The target was the Cupin 2 conserved barrel domain-containing protein from Fodinibius.

Target sequence: MSYGHVKSGDRINLQTLREELEVDTTYALVKTDKMEVIRMALHKGKVVDRHTVDSEISVLCLDGEILFHIDSTAETLTKDDWLYLKEGQPFSYSVKEDTILLVTIVFGERESN

Starting nanobody, numbered sequentially along the chain: QVQLVESGGGLVQAGDSLRLSCAASGRISRFLTLGWFRQAPGKERERVASITLKSGTTDYADSVKGRFTISRDNAKRTLYLQMNTLKPEDTAVYYCAAYNFDYIDYWGQGTQVTVSS

Predicted structure:
């Protein structure tokens, strides 16, 4: 295990996630059969082409600046901005400044499809 | 734990075709995305193609669109990348991955593809 996941009941302070010495370190805080919670570090200039995922996603910008393209709109996230993406939502993004995100990925129930 | 093992790489001439395979051992969550990434010498690893396991939605990098096709065999737990009209710039180590929102849960060991001019 390259680093430990959070144990049930552990407290995580968001400021600690912002202030970690290795800004470019991406790792999972929680990884279960139903969800993942990821501290995601993104370098300025990264561009991700159109994505579609089979999960509901919440994106909290802890620090930095990132532009999301969703359908015909664009949303810039900076510190404390939060964005929801429904299952199957096409999106892309471009990182404008070194950015730290807290990404929560929720796996849907099978029969709801 | 899940293991991903690539095969099918090799040395080919420009214009040739090549088919990569990725065999998965163990159970992969059906909410993940399977993908092929590549890394050329001195370059960053880039996504080449992906397919979502639940919905079957495919996406391709612009540089390979129309030439590469990603597919999977659900019964065999195998992911494929059909690479047609290969170019020298396709030379790279190709990796199979299972991931969500650009967080890679599992990587394969990689297979070398070399396209000579």
């Amino acid at each position: 295990m390259s680093y430990g996941h959070v144990k049930s009941g552990d407290r995580i302070n968001l400021q600690t996630l912002r202030e970690e010495l290795e800004v470019d370190t991406t790792y999972a805080l929680v990884k279960t059969d139903k969800m993942e919670v990821i501290r995601m570090a993104l370098h300025k200039g990264k561009v991700v082409d159109r994505h579609t995922v089979d999960s509901e996603i919440s994106v909290l910008c802890l620090d930095g600046e990132i532009l999301f393209h969703i359908d015909s709109t664009a949303e810039t996230l900076t510190k404390d901005d939060w964005l929801y993406l429904k299952e199957g939502q096409p999106f892309s993004y471009s990182v404008k400044e070194d950015t730290i995100l807290l990404v929560t990925i929720v796996f849907g129930e099978r029969e709801s499809n | 734990q899940v293991q991903l093992v690539e095969s099918g790489g090799g040395l080919v001439q420009a214009g040739d075709s090549l088919r990569l395979s990725c065999a998965a051992s163990g159970r992969i969550s059906r909410f993940l995305t399977l993908g092929w990434f590549r890394q050329a010498p001195g370059k960053e690893r880039e996504r080449v193609a992906s397919i979502t396991l639940k919905s079957g939605t495919t996406d391709y990098a612009d540089s390979v669109k129309g030439r590469f096709t990603i597919s999977r065999d659900n019964a065999k737990r195998t992911l494929y990348l059909q690479m047609n009209t290969l170019k020298p710039e396709d030379t790279a180590v190709y990796y199979c991955a299972a991931y969500n929102f650009d967080y890679i849960d599992y990587w394969g060991q990689g297979t070398q593809v070399t396209v000579s001019s």

All structures and binding outcomes described here were predicted by computation, and none was measured in an assay.

## Variant 1: F31W

In this binder, F31W was predicted to leave binding essentially unaltered. Phe31, in CDR1, lay against the target's loop residues Phe107 and Gly108. Tryptophan kept those contacts and reached the target's Asp54, while binder Arg30 gained a salt bridge to Glu111. The larger ring was accommodated without evident benefit, and the starting design remained the running best.

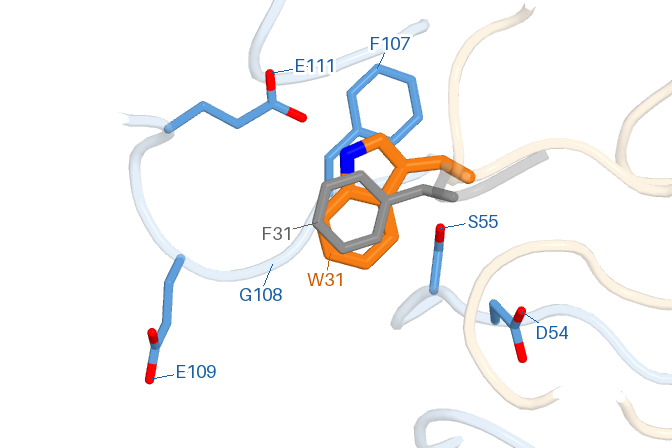
F31W near target Asp54, Phe107 and Gly108, with the old side chain gray, the new one orange and target residues blue. Here and below, any dashes link polar atoms that lie close in one sampled model; the discussion ignores those that don't recur across predictions.

## Variant 2: L53N, K54Q and F101Y

Once L53N, K54Q and F101Y were in the sequence, predicted affinity was far lower, and no reliable complex emerged. In CDR2, Leu53 had only grazed the target, but Lys54 had formed a salt bridge with its Glu87. In CDR3, Phe101 had occupied a hydrophobic pocket of target Met40, Ile57, Val59, Phe68, Phe91 and Val103. Losing the charge or burying a hydroxyl could each have been costly. The variant was discarded.

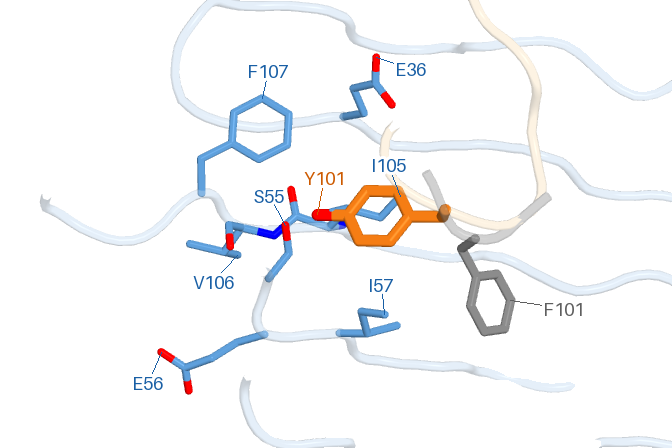
F101Y near target Ile57, Ile105 and Phe107, with the variant laid onto the earlier design's pose.

## Variant 3: K54Y and D59E

K54Y with D59E probably impaired binding, according to the prediction, and the docking became uncertain. Binder Asp59 had made only glancing contact with target residues 50 to 52. Lys54 had engaged both Asp54 and Glu87 of the target, so removing its positive charge was the likelier cause, though this was not isolated. Neither replacement was kept.

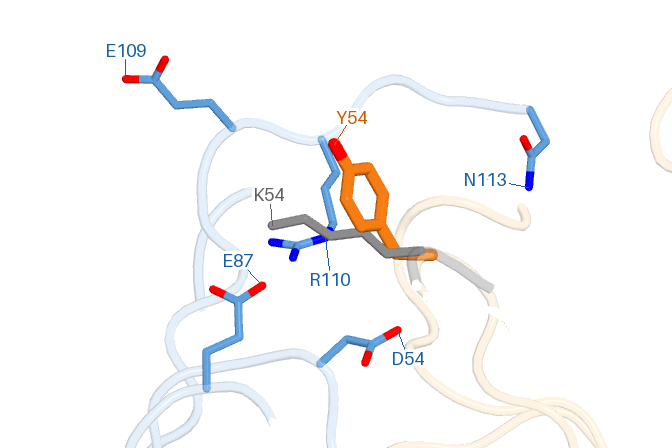
K54Y near target Asp54, Glu87 and Arg110.

## Variant 4: F31Y

In this binder, F31Y had no appreciable effect on modelled binding. Tyrosine preserved the packing against target Phe107 and Gly108 and added a backbone hydrogen bond to the target's Ser55. The site appeared to accept either ring, and the running best stood.

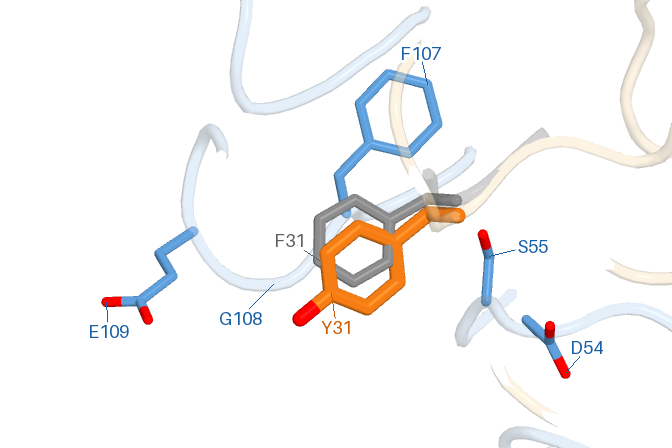
F31Y near target Ser55, Phe107 and Gly108.

## Variant 5: F31L and F101L

With F31L and F101L in the sequence, computed affinity was much lower, and the binder could not be placed with confidence. Both phenylalanines had packed against the target, one on the Phe107 loop and the other in the pocket. Leucine is also hydrophobic but smaller and not flat, so it may have fitted either site poorly. The pair was dropped.

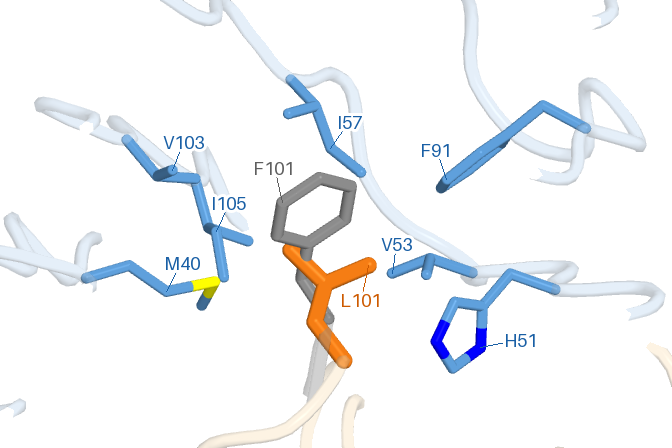
F101L near target Met40, Ile57, Phe91 and Val103.

## Variant 6: F31H and D59Y

F31H with D59Y probably improved binding, as modelled. His31 retained the packing on target Phe107 and Gly108 and hydrogen-bonded to the Gly108 backbone. Tyr59 lay against the target's Arg50, which aspartate had scarcely reached. The binder's framework Arg47 also gained hydrogen bonds to target His51 and the backbone of Asp49 and Arg50, although binder Thr57 left the target's Thr52.

Either replacement, or the framework contacts that accompanied them, could have supplied the gain. This variant became the running best.

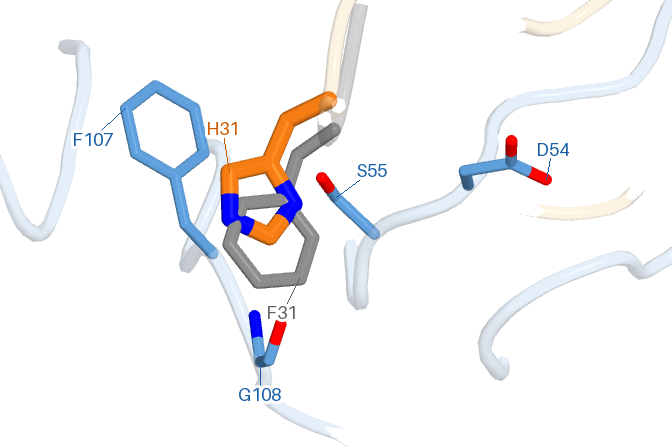
F31H near target Phe107 and Gly108.

## Variant 7: L32K

In this binder, L32K was predicted to boost binding. Leu32 in CDR1 had no stable partner, whereas lysine formed a salt bridge with the target's Glu36. Binder Tyr103 lost its contact with that glutamate, and His31 gained a hydrogen bond to the backbone of target Asp54. Turning an idle position into a charge pair plausibly explained the gain, and Lys32 was carried forward.

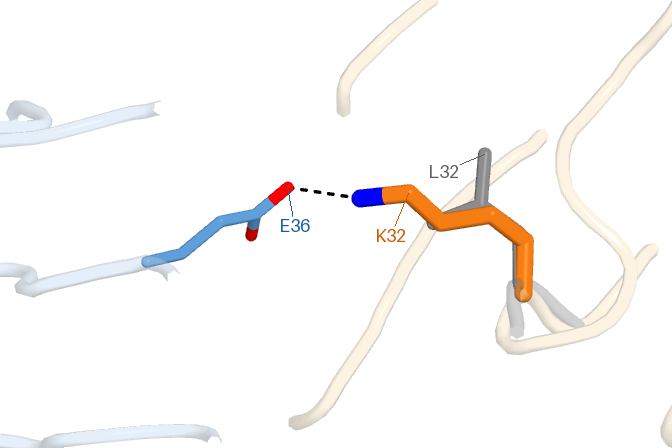
L32K beside target Glu36.

## Variant 8: S55R

Once S55R was in the sequence, predicted affinity was about the same. Binder Ser55, in CDR2, had hydrogen-bonded to the target's Asp54. Arginine kept the backbone bond and formed salt bridges with Asp54 and Glu87. However, binder His31 lost its bond to Asp54, and binder Asp102 lost contact with target His51. Gains and losses may have cancelled, and the running best was unchanged.

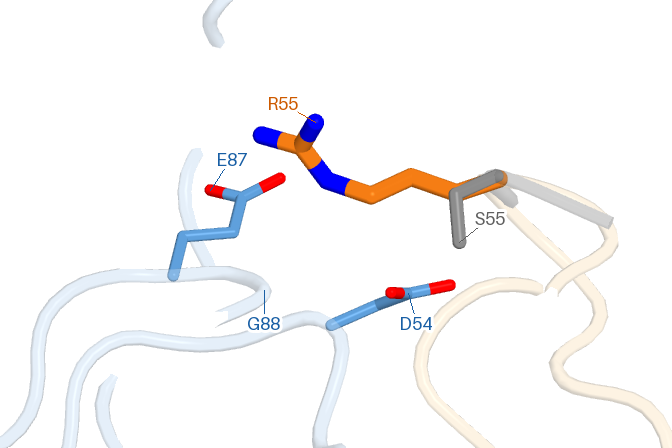
S55R near target Asp54 and Glu87.

## Variant 9: S55R, Y99F and D102M

Together, S55R, Y99F and D102M probably strengthened binding in the model. Arg55 again paired with target Glu87. In CDR3, Phe99 packed against the target's His51, which tyrosine had only brushed. Met102 gave up aspartate's side-chain hydrogen bonds to target His51 and Tyr93, but packed on Val48 and made a backbone hydrogen bond with His51. Binder Tyr103 gained a bond to the target's Ala28 backbone, while His31 and Arg47 each lost a hydrogen bond.

Since S55R alone had been neutral, the less polar CDR3 residues were the likelier source of the gain. All three replacements entered the running best.

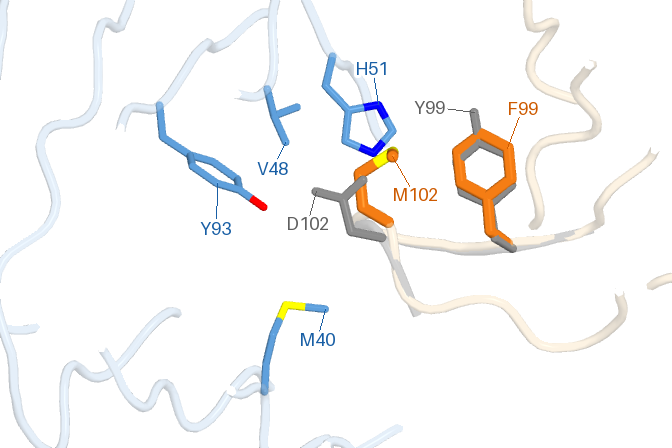
D102M and Y99F near target Met40, Val48, His51 and Tyr93.

## Variant 10: R30Y, F101I and Y103H

In this binder, R30Y, F101I and Y103H were predicted to reduce binding sharply. Tyr30 reached target Gly108 and Arg110, where arginine had made little contact. Ile101 still touched target Ile57, Phe91 and Val103 but no longer Met40, Val53, Val59 or Phe68. His103 kept Thr26 and Ile38 of the target and lost Tyr27 and Ala28. The smaller CDR3 side chains probably left too much surface uncovered, and the variant was set aside.

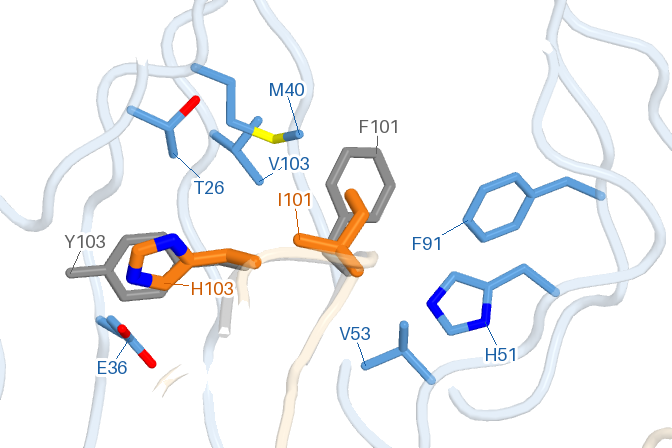
F101I and Y103H near target Thr26, Met40, Phe91 and Val103.

## Variant 11: K32Y, R55V and Y59W

After K32Y, R55V and Y59W were introduced, computed affinity was lower. Tyr32 hydrogen-bonded to the target's Lys31 instead of pairing with Glu36, and Val55 kept target Asp54 but lost Glu87. Trp59 packed on target Arg50 and bonded to its backbone, but left Asp49. The lost salt bridges offered a plausible explanation, particularly that of Lys32, which had helped on its own. None of these replacements was retained.

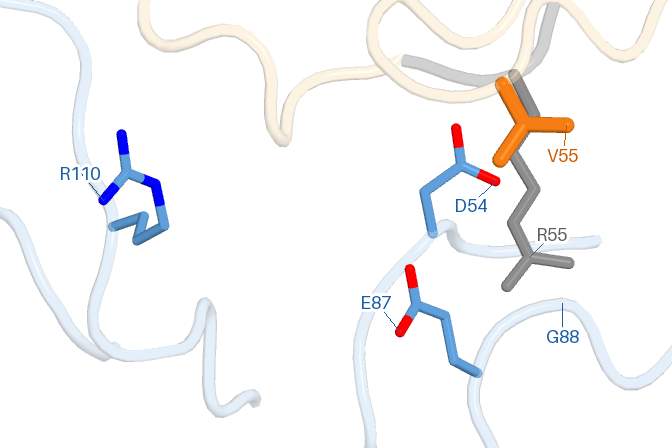
R55V near target Asp54 and Glu87.

## Variant 12: T52K, G56Y and F101M

T52K, G56Y and F101M probably weakened binding greatly, and the prediction gave no dependable binding mode. Binder Thr52 had hydrogen-bonded to the target's Asp54, with Gly56 barely in contact. Bulkier residues may have disturbed CDR2, or flexible methionine may have filled the pocket less well than phenylalanine. The causes could not be separated, and the running best stayed.

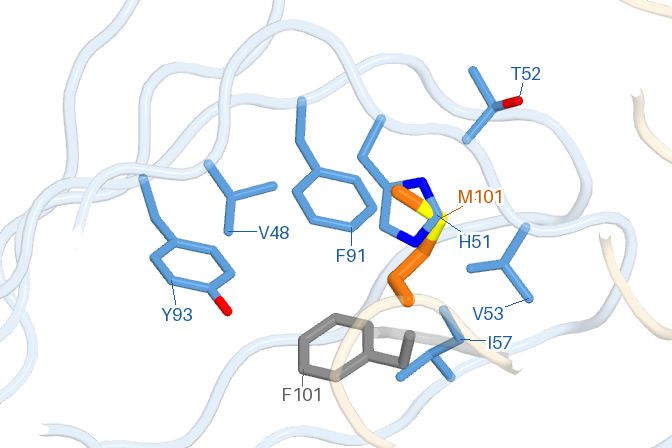
F101M near target His51, Ile57, Phe91 and Tyr93, with the variant laid onto the earlier design's pose.

## Variant 13: K32L, Y59D and F99Y

In this binder, K32L, Y59D and F99Y, all returns to starting residues, reduced modelled binding severely. Leu32 lost the salt bridge to target Glu36. Asp59 formed one with target Arg50 but gave up tyrosine's packing, and binder Arg47 lost its bond to the Asp49 backbone. Tyr99 still lay against target His51. The new charge pair apparently could not make up for the losses, and the reversions were rejected.

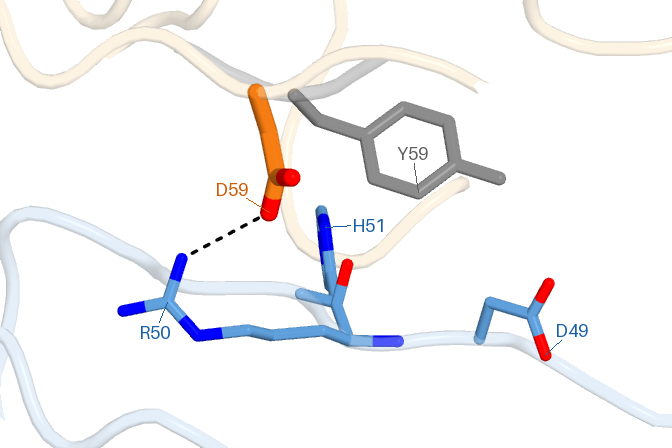
Y59D near target Asp49, Arg50 and His51.

## Variant 14: N100R

Once N100R was in the sequence, predicted affinity was lower. Like Asn100, the arginine in CDR3 packed on target Ile105. It also formed a salt bridge with target Glu36, but binder Lys32 lost its own. The two cations seemed to compete for one carboxylate, and a further salt bridge from binder Arg55 to target Asp54 did not compensate. Asn100 was kept.

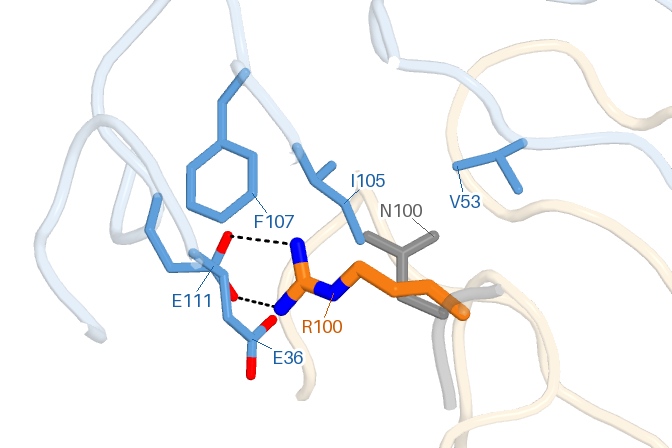
N100R near target Glu36 and Ile105.

## Variant 15: R30Y

R30Y on its own probably made no difference to computed binding. Arginine and tyrosine both merely skimmed the target's C-terminal tail around Asn113, and Arg30 stayed. This neutrality suggested that the loss in variant 10 had come from its CDR3 replacements.

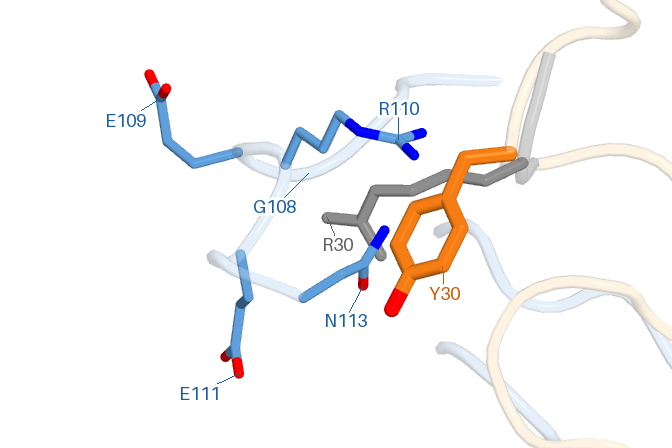
R30Y near target Arg110, Glu111 and Asn113.

## Variant 16: G56E

In this binder, G56E was not predicted to alter binding. Glutamate, like glycine, hardly touched the target's Asp54, although neighbouring binder Arg55 gained contact with target Gly88. The position seemed peripheral enough to tolerate an acid near an acidic patch. The replacement was not adopted.

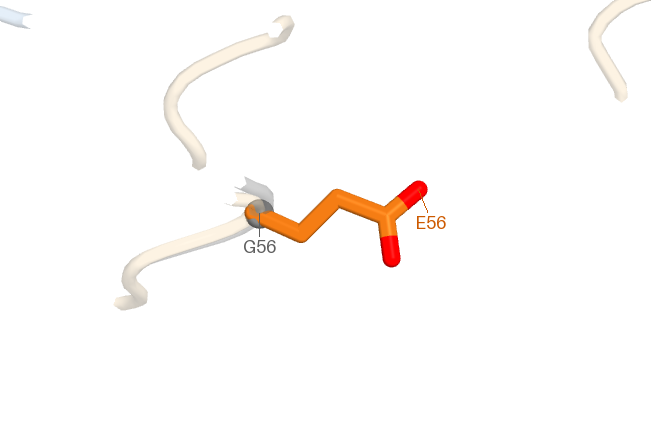
G56E, with no target residue close enough to be drawn.

## Variant 17: R55N

With R55N in the sequence, modelled affinity was essentially unchanged. Asparagine exchanged the salt bridge to target Glu87 for hydrogen bonds with Asp54 and Glu87, and binder Thr57 regained contact with the target's Thr52. A neutral polar group apparently served as well as a cation here. The running best kept Arg55.

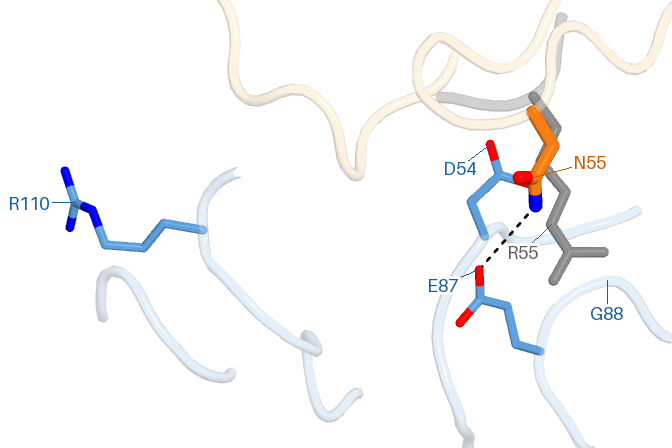
R55N near target Asp54 and Glu87.

## Variant 18: D105L

D105L probably impaired binding, by the prediction. Asp105 in CDR3 had formed a salt bridge with the target's Lys31 while lying close to the like-charged Glu36. Leucine scarcely touched either. The attraction had presumably outweighed the repulsion, and Asp105 was retained.

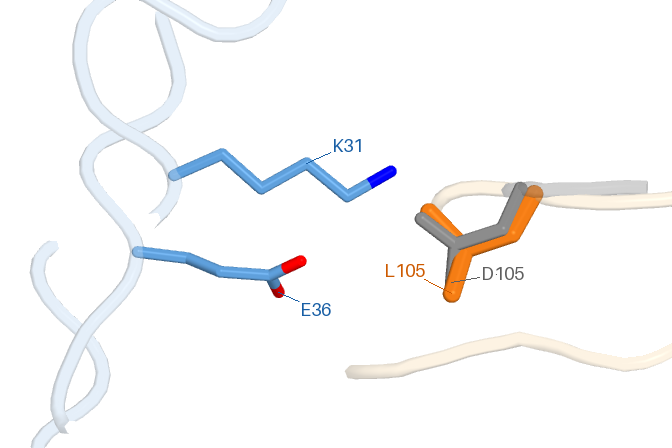
D105L near target Lys31 and Glu36.

## The final design and the target's preferences

The best design overall was variant 9, carrying F31H, L32K, S55R, D59Y, Y99F and D102M. It was predicted to bind far better than the starting nanobody, with moderate confidence in the modelled interface.

Final sequence: QVQLVESGGGLVQAGDSLRLSCAASGRISRHKTLGWFRQAPGKERERVASITLKRGTTYYADSVKGRFTISRDNAKRTLYLQMNTLKPEDTAVYYCAAFNFMYIDYWGQGTQVTVSS

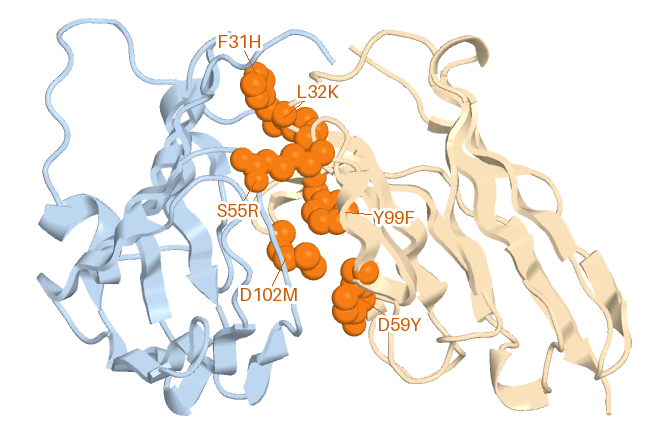
The final complex, with the target pale blue, the binder pale orange and side chains that differ from the start as orange spheres.

The predictions favored an aromatic CDR3 core, with Phe101 in the target's hydrophobic pocket and Tyr103 across target Thr26 to Ala28 and Ile38. Every variant that replaced Phe101 fared far worse, although none changed it alone. Nonpolar Phe99 and Met102 were favored as a pair near target His51 and Val48. So were His31, on the target's Phe107 and Gly108, and Tyr59, on its Asp49 and Arg50, with other aromatic rings also tolerated at binder position 31.

Around this core, the predictions favored complementary charges: binder Lys32 for target Glu36, Asp105 for target Lys31 and, less certainly, Lys54 for target Glu87. Binder position 55 accepted serine, arginine or asparagine beside the target's Asp54, and positions 30 and 56 appeared permissive. The changes to avoid, on these predictions, were shrinking the CDR3 aromatics, removing the charges at binder positions 32, 54 or 105, and adding a cation at position 100 to compete for Glu36.